Engineer: The target is an anti-sigma-factor antagonist from Sphaerotilaceae, possibly a single domain of it: MSHVFDLPGELTIFSAAETRTALLAWLGGLPAEPEQPIELDAGQVLDIDGAGVQLLCAFSALMSRQDRAWRLVSPGDTLIQRCRTAGLSAWIDRHAGPAGTEALS

The starting nanobody, numbered sequentially along its chain, is: QVQLQESGGGLVQAGGSLRLSCVASGRIFSDDIMVWFRQAPGKERKFVAAIQEDVDTEAESVKGRFTISRDNAKNTVHLQMNSLKPEDTAVYYCHSLTEDFEDGYWGKGTQVTVSS

Here is the predicted structure of the unmutated complex.
């Protein structure tokens, strides 16, 4: 089963603190060893700025520190282009989509 | 060691109100995340509300009806539940998380039953 958190439609300076608190609280309620990778569902994200990108990067760093698998699901063009403009093209390619480069080998 | 004890649950008619309390014994810091979860029979545990310092958030399904608050002087977190519905019936659990995500503590839960 996937453990899915739905990102809000607005992921900006105006919503980042509330989103961070909700995400961390939700994460703390998950089993220590989930059967499936954590999924952030980005399908509803319509607006994102630098604070939103920073939140995603901070979450990614937390997952890496805790050795927890995760992925970004259904990111729209706006989110992808914001990440690419921020110099995070490799990062977004690694974390978005149903399979990473490791699954192709 | 930290122990969390919930209270304030019970049986209430739809449209009624309850106020849950979670009292912590032991170390709690103001930047720890305090969370309410609920679990209905046969269902997965669900997030209800969380508070860290002055930032609070509630799940969409309870927004406008439930309010989380914190009294640091009494080491207590509250959940005010208004306009209760039968689908709010569940065991409600208090949870605390340290800011570094290394430690978390669970209460034993308090039953809330909302009759139609």
């Amino acid at each position: 089963m996937s453990h899915v958190f739905d990102l809000p439609g607005e992921l900006t300076i105006f919503s980042a603190a509330e989103t961070r608190t909700a995400l961390l609280a939700w994460l703390g309620g998950l089993p220590a060893e989930p059967e499936q990778p954590i999924e952030l569902d980005a399908g509803q994200v319509l607006d994102i700025d630098g604070a939103g990108v920073q939140l995603l990067c901070a979450f990614s760093a937390l997952m890496s520190r805790q050795d927890r698998a995760w992925r970004l699901v259904s990111p729209g063009d706006t989110l992808i282009q914001r990440c690419r403009t921020a110099g995070l093209s490799a990062w977004i390619d690694r974390h978005a989509g149903p399979a990473g480069t490791e699954a192709l080998s | 060691q930290v122990q969390l004890q919930e209270s304030g649950g019970g049986l209430v008619q739809a449209g009624g109100s309850l106020r849950l309390s979670c009292v912590a014994s032991g170390r709690i810091f103001s930047d720890d995340i305090m969370v309410w979860f609920r679990q209905a029979p046969g269902k997965e545990r669900k997030f209800v509300a969380a508070i860290q310092e002055d930032v609070d958030t509630e799940a969409e399904s309870v927004k406008g009806r439930f309010t989380i608050s914190r009294d640091n002087a009494k080491n207590t977190v509250h959940l005010q539940m208004n306009s209760l519905k039968p689908e709010d019936t569940a065991v409600y659990y208090c949870h605390s998380l340290t800011e570094d995500f290394e430690d978390g503590y669970w209460g034993k839960g308090t039953q809330v039953t909302v009759s139609s």

Analyst: All structures and binding effects here are computational predictions, with no experimental measurements behind them.

Engineer: What happens with T57L in the binder's CDR2 and F101I in its CDR3?

Analyst: The variant underperforms the starting design in silico. Originally, T57 rests on target T21 and A22, while F101 lies against target L24, L27, G28 and Q66. Both replacements are hydrophobic but differently shaped. No reliable pose emerges, and neither swap can be singled out.

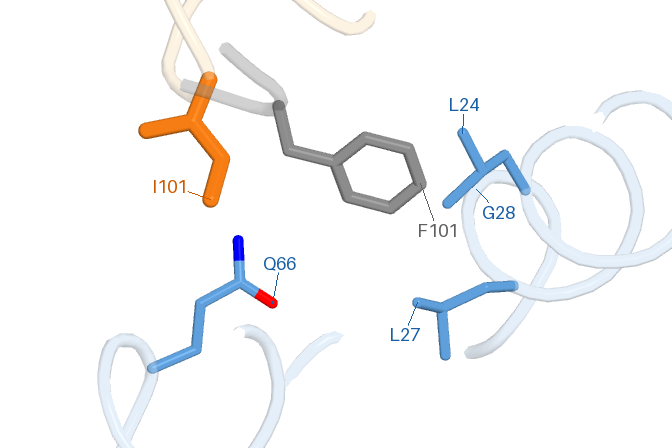
F101I laid onto the earlier pose near target L24, L27, G28 and Q66, with the old side chain gray, the new one orange and target residues blue. Throughout, dashed lines are the polar contacts of just the one model drawn; the description keeps to bonds found in a majority of the models.

Engineer: And D100A, in CDR3?

Analyst: The predicted effect is negative. Binder D100 has no lasting target contact, yet the alanine variant cannot be placed with confidence. The contacts don't explain this.

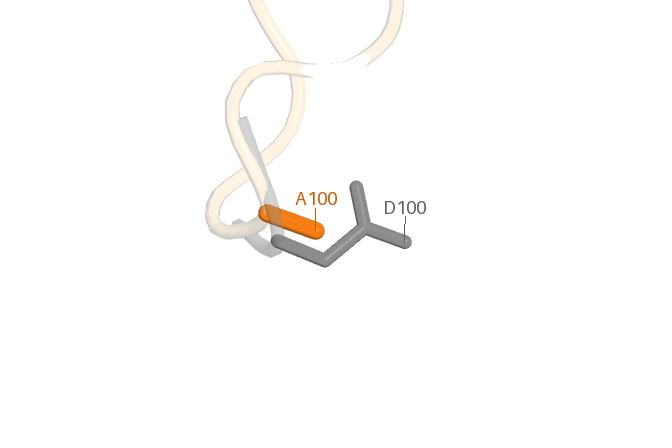
D100A, with no target residue close enough to draw.

Engineer: How about I33D in CDR1 with F101W?

Analyst: This pair underperforms in silico. Binder I33 and F101 both touch target L24. Aspartate would put a charge beside that leucine, and tryptophan needs more room than phenylalanine. Either could hurt, but the new pose is uncertain.

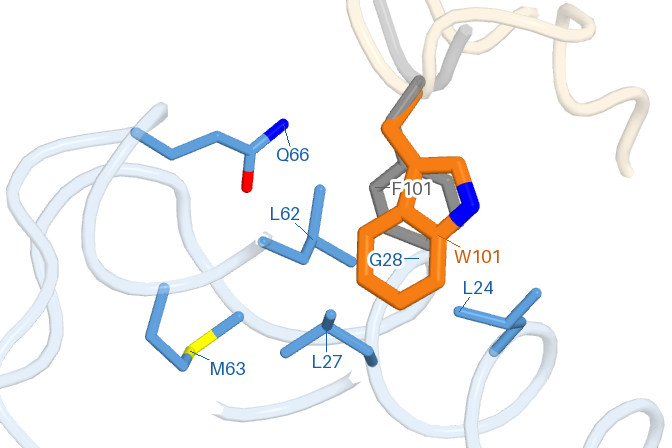
F101W laid onto the earlier pose near target L24, L27, G28, L62, M63 and Q66.

Engineer: What does Q52F do in CDR2?

Analyst: Its predicted effect is negative. Binder Q52 hydrogen-bonds to target R20, and a phenyl ring cannot replace that bond. This plausibly explains why the variant finds no dependable pose.

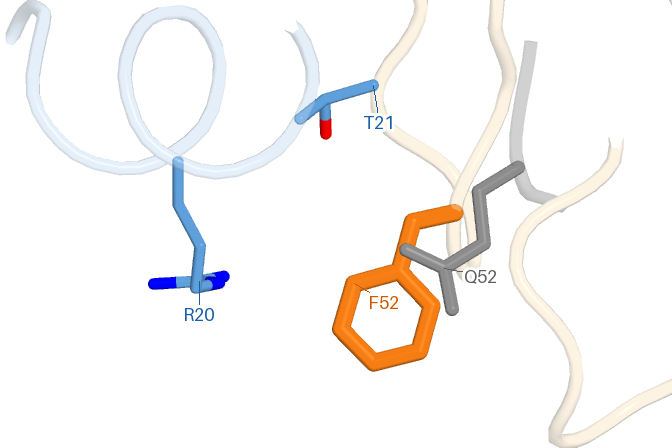
Q52F beside target R20 and T21.

Engineer: What about L97Y in CDR3?

Analyst: It underperforms in silico. Binder L97 sits against target G28, where the lack of a side chain exposes the helix backbone. Tyrosine may be too large for so close an approach, though its placement is unresolved.

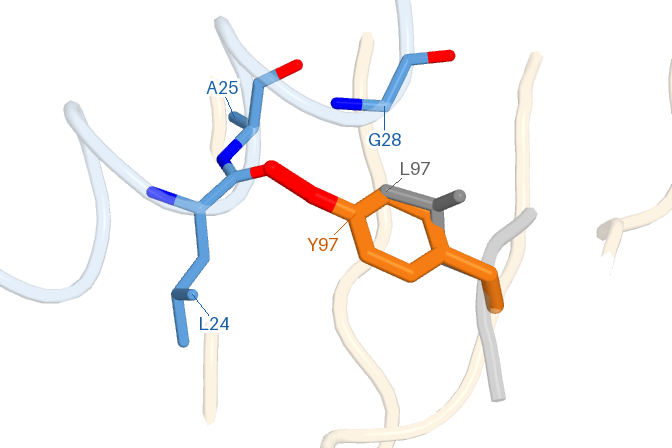
L97Y near target L24, A25 and G28.

Engineer: Suppose L97F comes with D56G in CDR2?

Analyst: The predicted effect is negative, with no trustworthy pose. Binder D56 only grazes target E18, and glycine could loosen the loop. Phenylalanine brings a large ring to the position facing target G28, as tyrosine does, but the paired swaps cannot be separated.

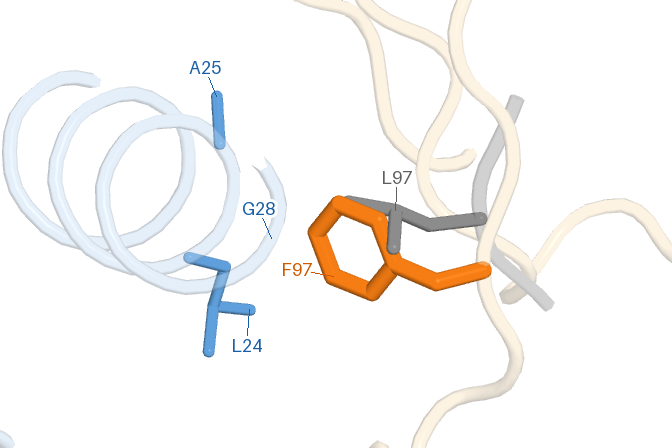
L97F near target L24, A25 and G28.

Engineer: And D56Y with F101W?

Analyst: In silico, the combination underperforms. It replaces the binder's light touch on target E18 with an aromatic and enlarges the ring facing target L24 and L27. The binding mode is unclear. Both variants containing W101 fare poorly, though each carries another swap.

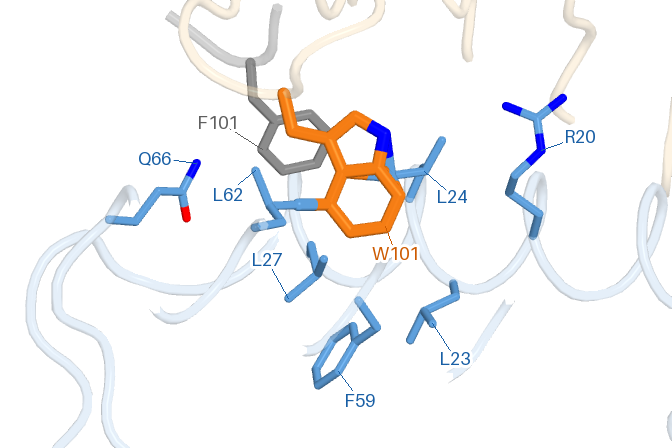
F101W among target R20, L23, L24, L27, F59, L62 and Q66.

Engineer: What comes of T57V and E58Y, both in CDR2?

Analyst: They outperform the starting sequence in silico, and this becomes the working design. Valine keeps threonine's branched shape but trades its hydroxyl for a methyl, retaining target T21 and A22 and adding E18. Neither glutamate nor tyrosine at binder position 58 holds a steady contact.

Elsewhere, binder Q52 gains a hydrogen bond to target T21, the F101 backbone bonds to target Q66, and binder E102 forms a salt bridge with target R65. The nanobody seems better seated overall, but the credit belongs to the pair.

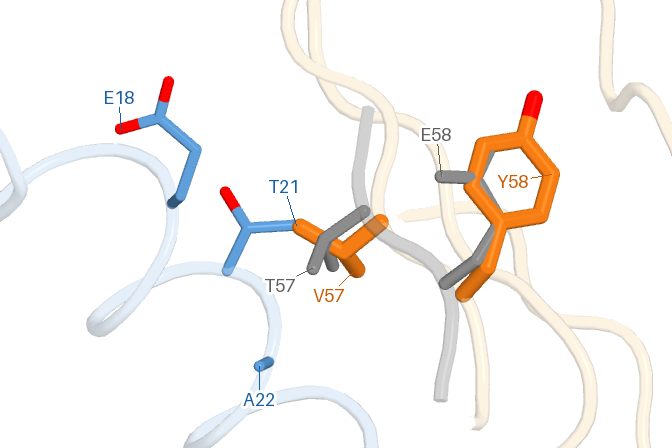
T57V and E58Y, with target E18, T21 and A22.

Engineer: On that background, what does E99W do in CDR3?

Analyst: The predicted effect is strongly negative. Binder E99 forms a salt bridge with target R20. Tryptophan removes the negative charge and adds bulk, and no convincing pose remains. That suggests the charge pair matters.

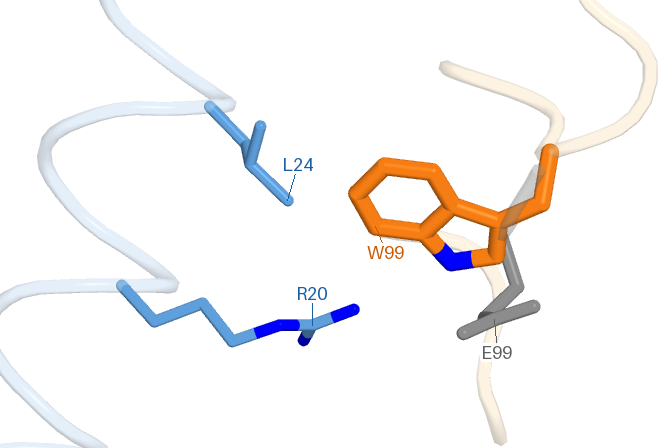
E99W laid onto the earlier pose near target R20 and L24.

Engineer: How does F101L fare?

Analyst: It outperforms the working design in silico and is carried forward. Here binder F101 contacts target L24, L27, G28 and L62. Leucine keeps L27 and L62, gives up L24 and G28, and leans against Q66, preserving the backbone hydrogen bond to it. Binder D100 loses a backbone bond to target R65. A smaller, flexible hydrophobe may fit between these helices more comfortably than a rigid ring.

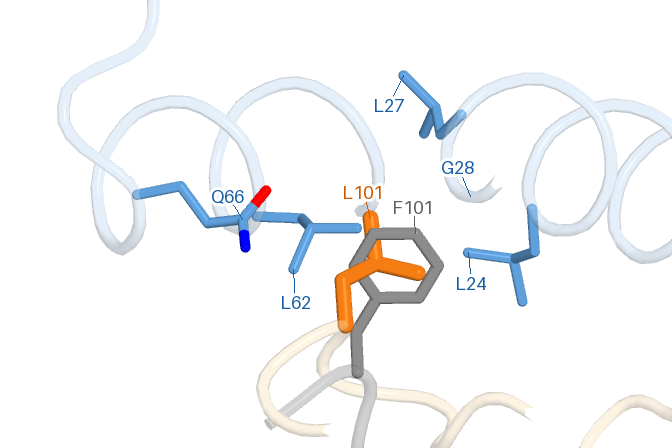
F101L with target L24, L27, G28, L62 and Q66.

Engineer: What about L97A?

Analyst: The predicted effect is positive, so A97 joins the working design. Alanine gives up leucine's contact with target G28 and makes no steady one of its own. However, binder R45 gains a hydrogen bond to the target's G29 backbone, and binder L101 now reaches target L24. Trimming the side chain may let its neighbors settle better.

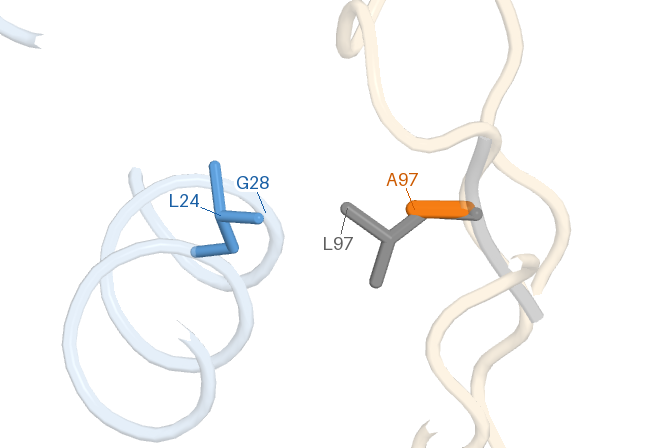
L97A near target L24 and G28.

Engineer: And Q52T together with H95Y in CDR3?

Analyst: That variant underperforms by a wide margin in silico. The shorter T52 still touches target T21 but loses glutamine's hydrogen bonds to R20 and T21. Y95 stays against target G28 without histidine's bond to its backbone. Binder F37 also leaves target M1, and R45 loses its bond to target G29, although binder E102 pairs with target R65. Packing seems a poor substitute for those hydrogen bonds, but each swap's share is unknown.

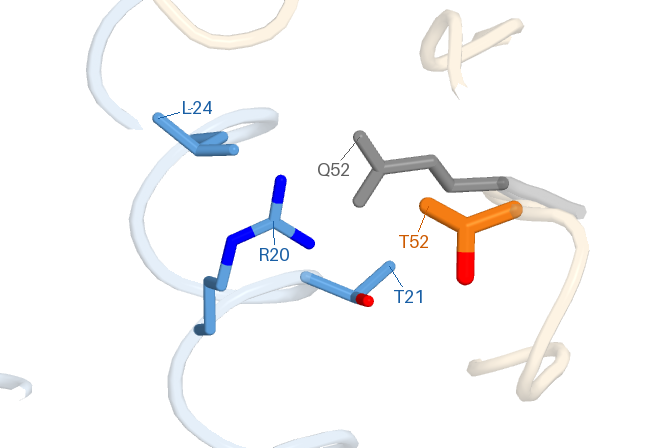
Q52T near target R20, T21 and L24.

Engineer: What happens with D100N and L101H?

Analyst: The predicted effect is large and negative. Binder position 100 trades its backbone bond to target Q66 for a hydrogen bond to R65. H101 keeps target L24, L27 and the backbone bond to Q66, but loses L62. Binder R45's bond to target G29 also goes. A polar ring probably suits this leucine patch poorly, though losing D100's charge could contribute.

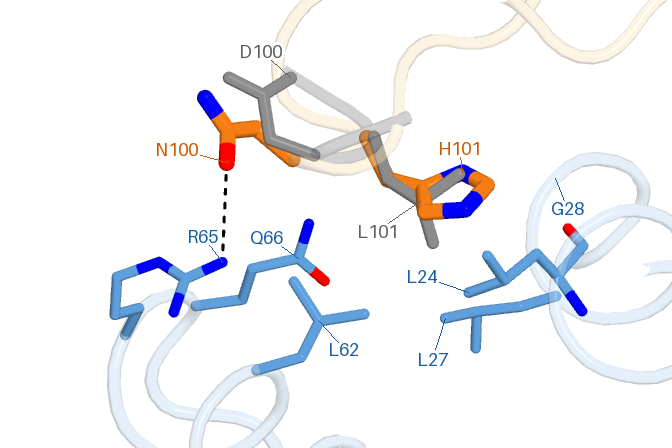
L101H and D100N with target L24, L27, G28, L62, R65 and Q66.

Engineer: What does D100A alone do in this background?

Analyst: It underperforms in silico here too. Alanine preserves the backbone bond to target Q66, while neighboring binder E99 loses its packing against target R20. Aspartate may help shape CDR3 or complement nearby positive charge, but the contacts don't establish that.

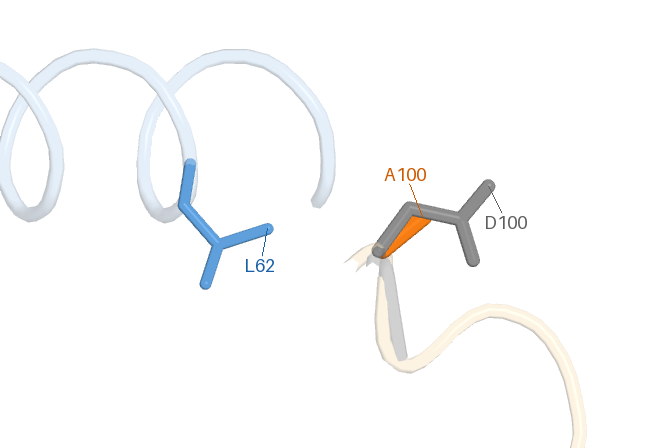
D100A near target L62.

Engineer: How about F29Y in CDR1 and D103H in CDR3?

Analyst: The predicted effect is about neutral, and the working design stays. Neither binder position holds a contact before or after. Binder E44 gains a touch on target M1, while R45 loses its bond to target G29, so that bond alone seems not to be decisive.

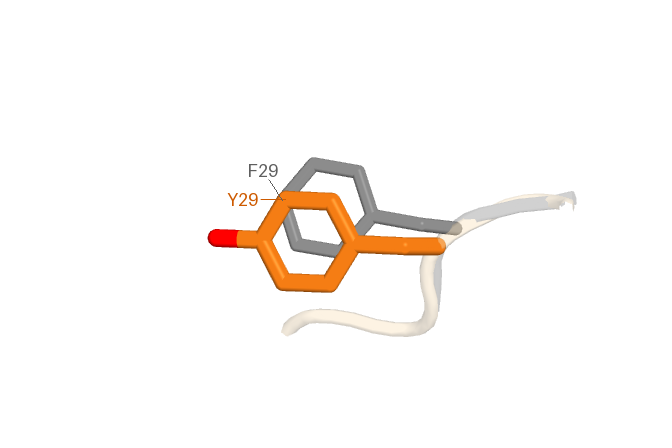
F29Y, with no target residue close enough to draw.

Engineer: And D31S in CDR1?

Analyst: It roughly ties in silico and is not kept. Neither aspartate nor serine engages the target steadily. Binder R45's bond to target G29 and E99's packing on target R20 both drop out, at little apparent cost.

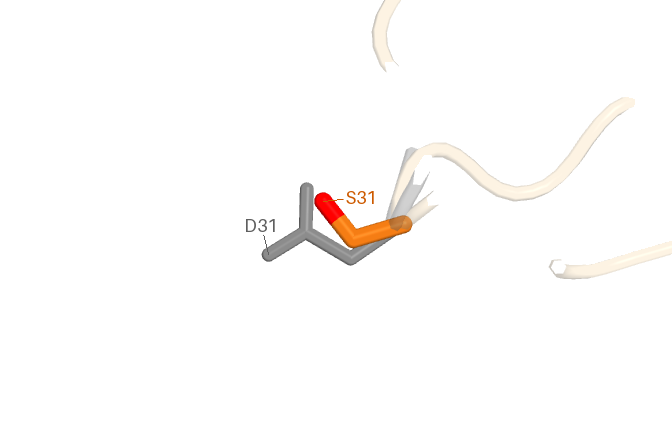
D31S, with no target residue near enough to show.

Engineer: What does A97H bring?

Analyst: The predicted effect is essentially neutral, so alanine stays. Unlike alanine, histidine hydrogen-bonds to the target's L24 backbone and touches A25 and G28. Meanwhile, binder L101 shifts from target L24 to Q66, and E99 loses its packing on target R20. Size alone therefore cannot explain position 97: a ring that bonds to the helix may offset the cost of its bulk.

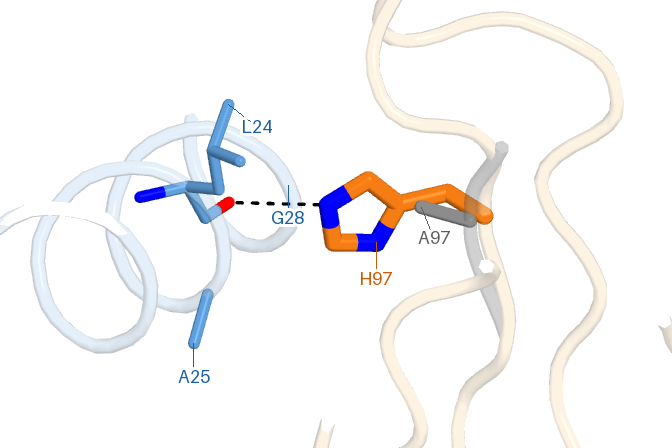
A97H beside target L24, A25 and G28.

Engineer: What about E99F?

Analyst: It underperforms severely in silico. Binder E99 both lies along target R20 and forms a salt bridge with it, whereas the phenylalanine variant has no credible pose. As with tryptophan, an uncharged ring seems unable to replace the carboxylate.

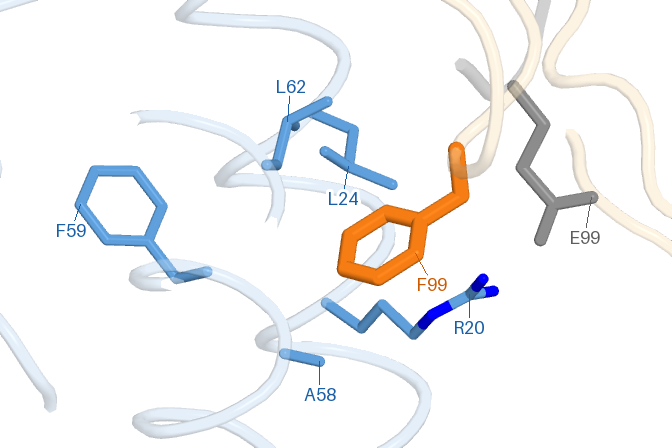
E99F near target R20, L24, A58, F59 and L62.

Engineer: Which design is best overall?

Analyst: The one carrying T57V, E58Y, L97A and F101L. It far outperforms the start in silico, with moderate confidence in its modelled interface: QVQLQESGGGLVQAGGSLRLSCVASGRIFSDDIMVWFRQAPGKERKFVAAIQEDVDVYAESVKGRFTISRDNAKNTVHLQMNSLKPEDTAVYYCHSATEDLEDGYWGKGTQVTVSS

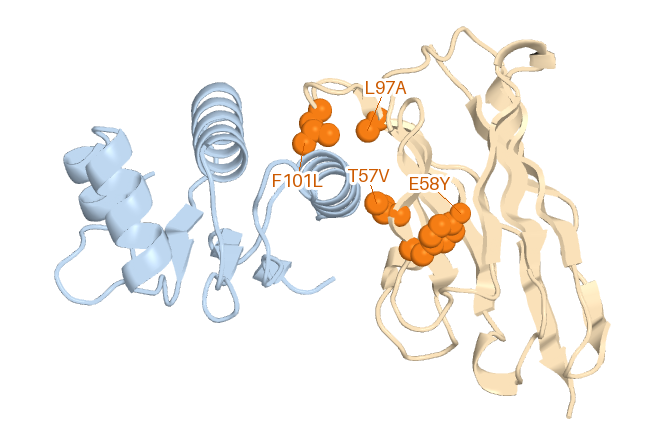
The whole final complex, with the target pale blue, the binder pale orange and side chains that differ from the start as orange spheres.

Engineer: So what does this target want from a binder?

Analyst: The predictions favor polar partners around target R20: an acid at binder 99 for the salt bridge, and glutamine at 52 to bond with target R20 and T21. They favor leucine at binder 101, against target L24, L27 and L62, with the backbones of binder 100 and 101 bonding to target Q66. Aspartate is preferred at 100.

Along the target helix from A17 to A25, binder I33, V35, F47, V55 and V57 supply hydrophobic packing, although V57 is only assessed together with Y58. At target G28 and G29, binder H95 and R45 bond to the backbone, while F37 and W106 cover G29. Binder 97 does well with alanine and about as well with histidine.

The predictions argue against aromatics at binder 99, phenylalanine at 52, tyrosine at 97 and alanine at 100. Isoleucine, tryptophan and histidine at 101 also look unfavorable, though that evidence comes only from paired swaps.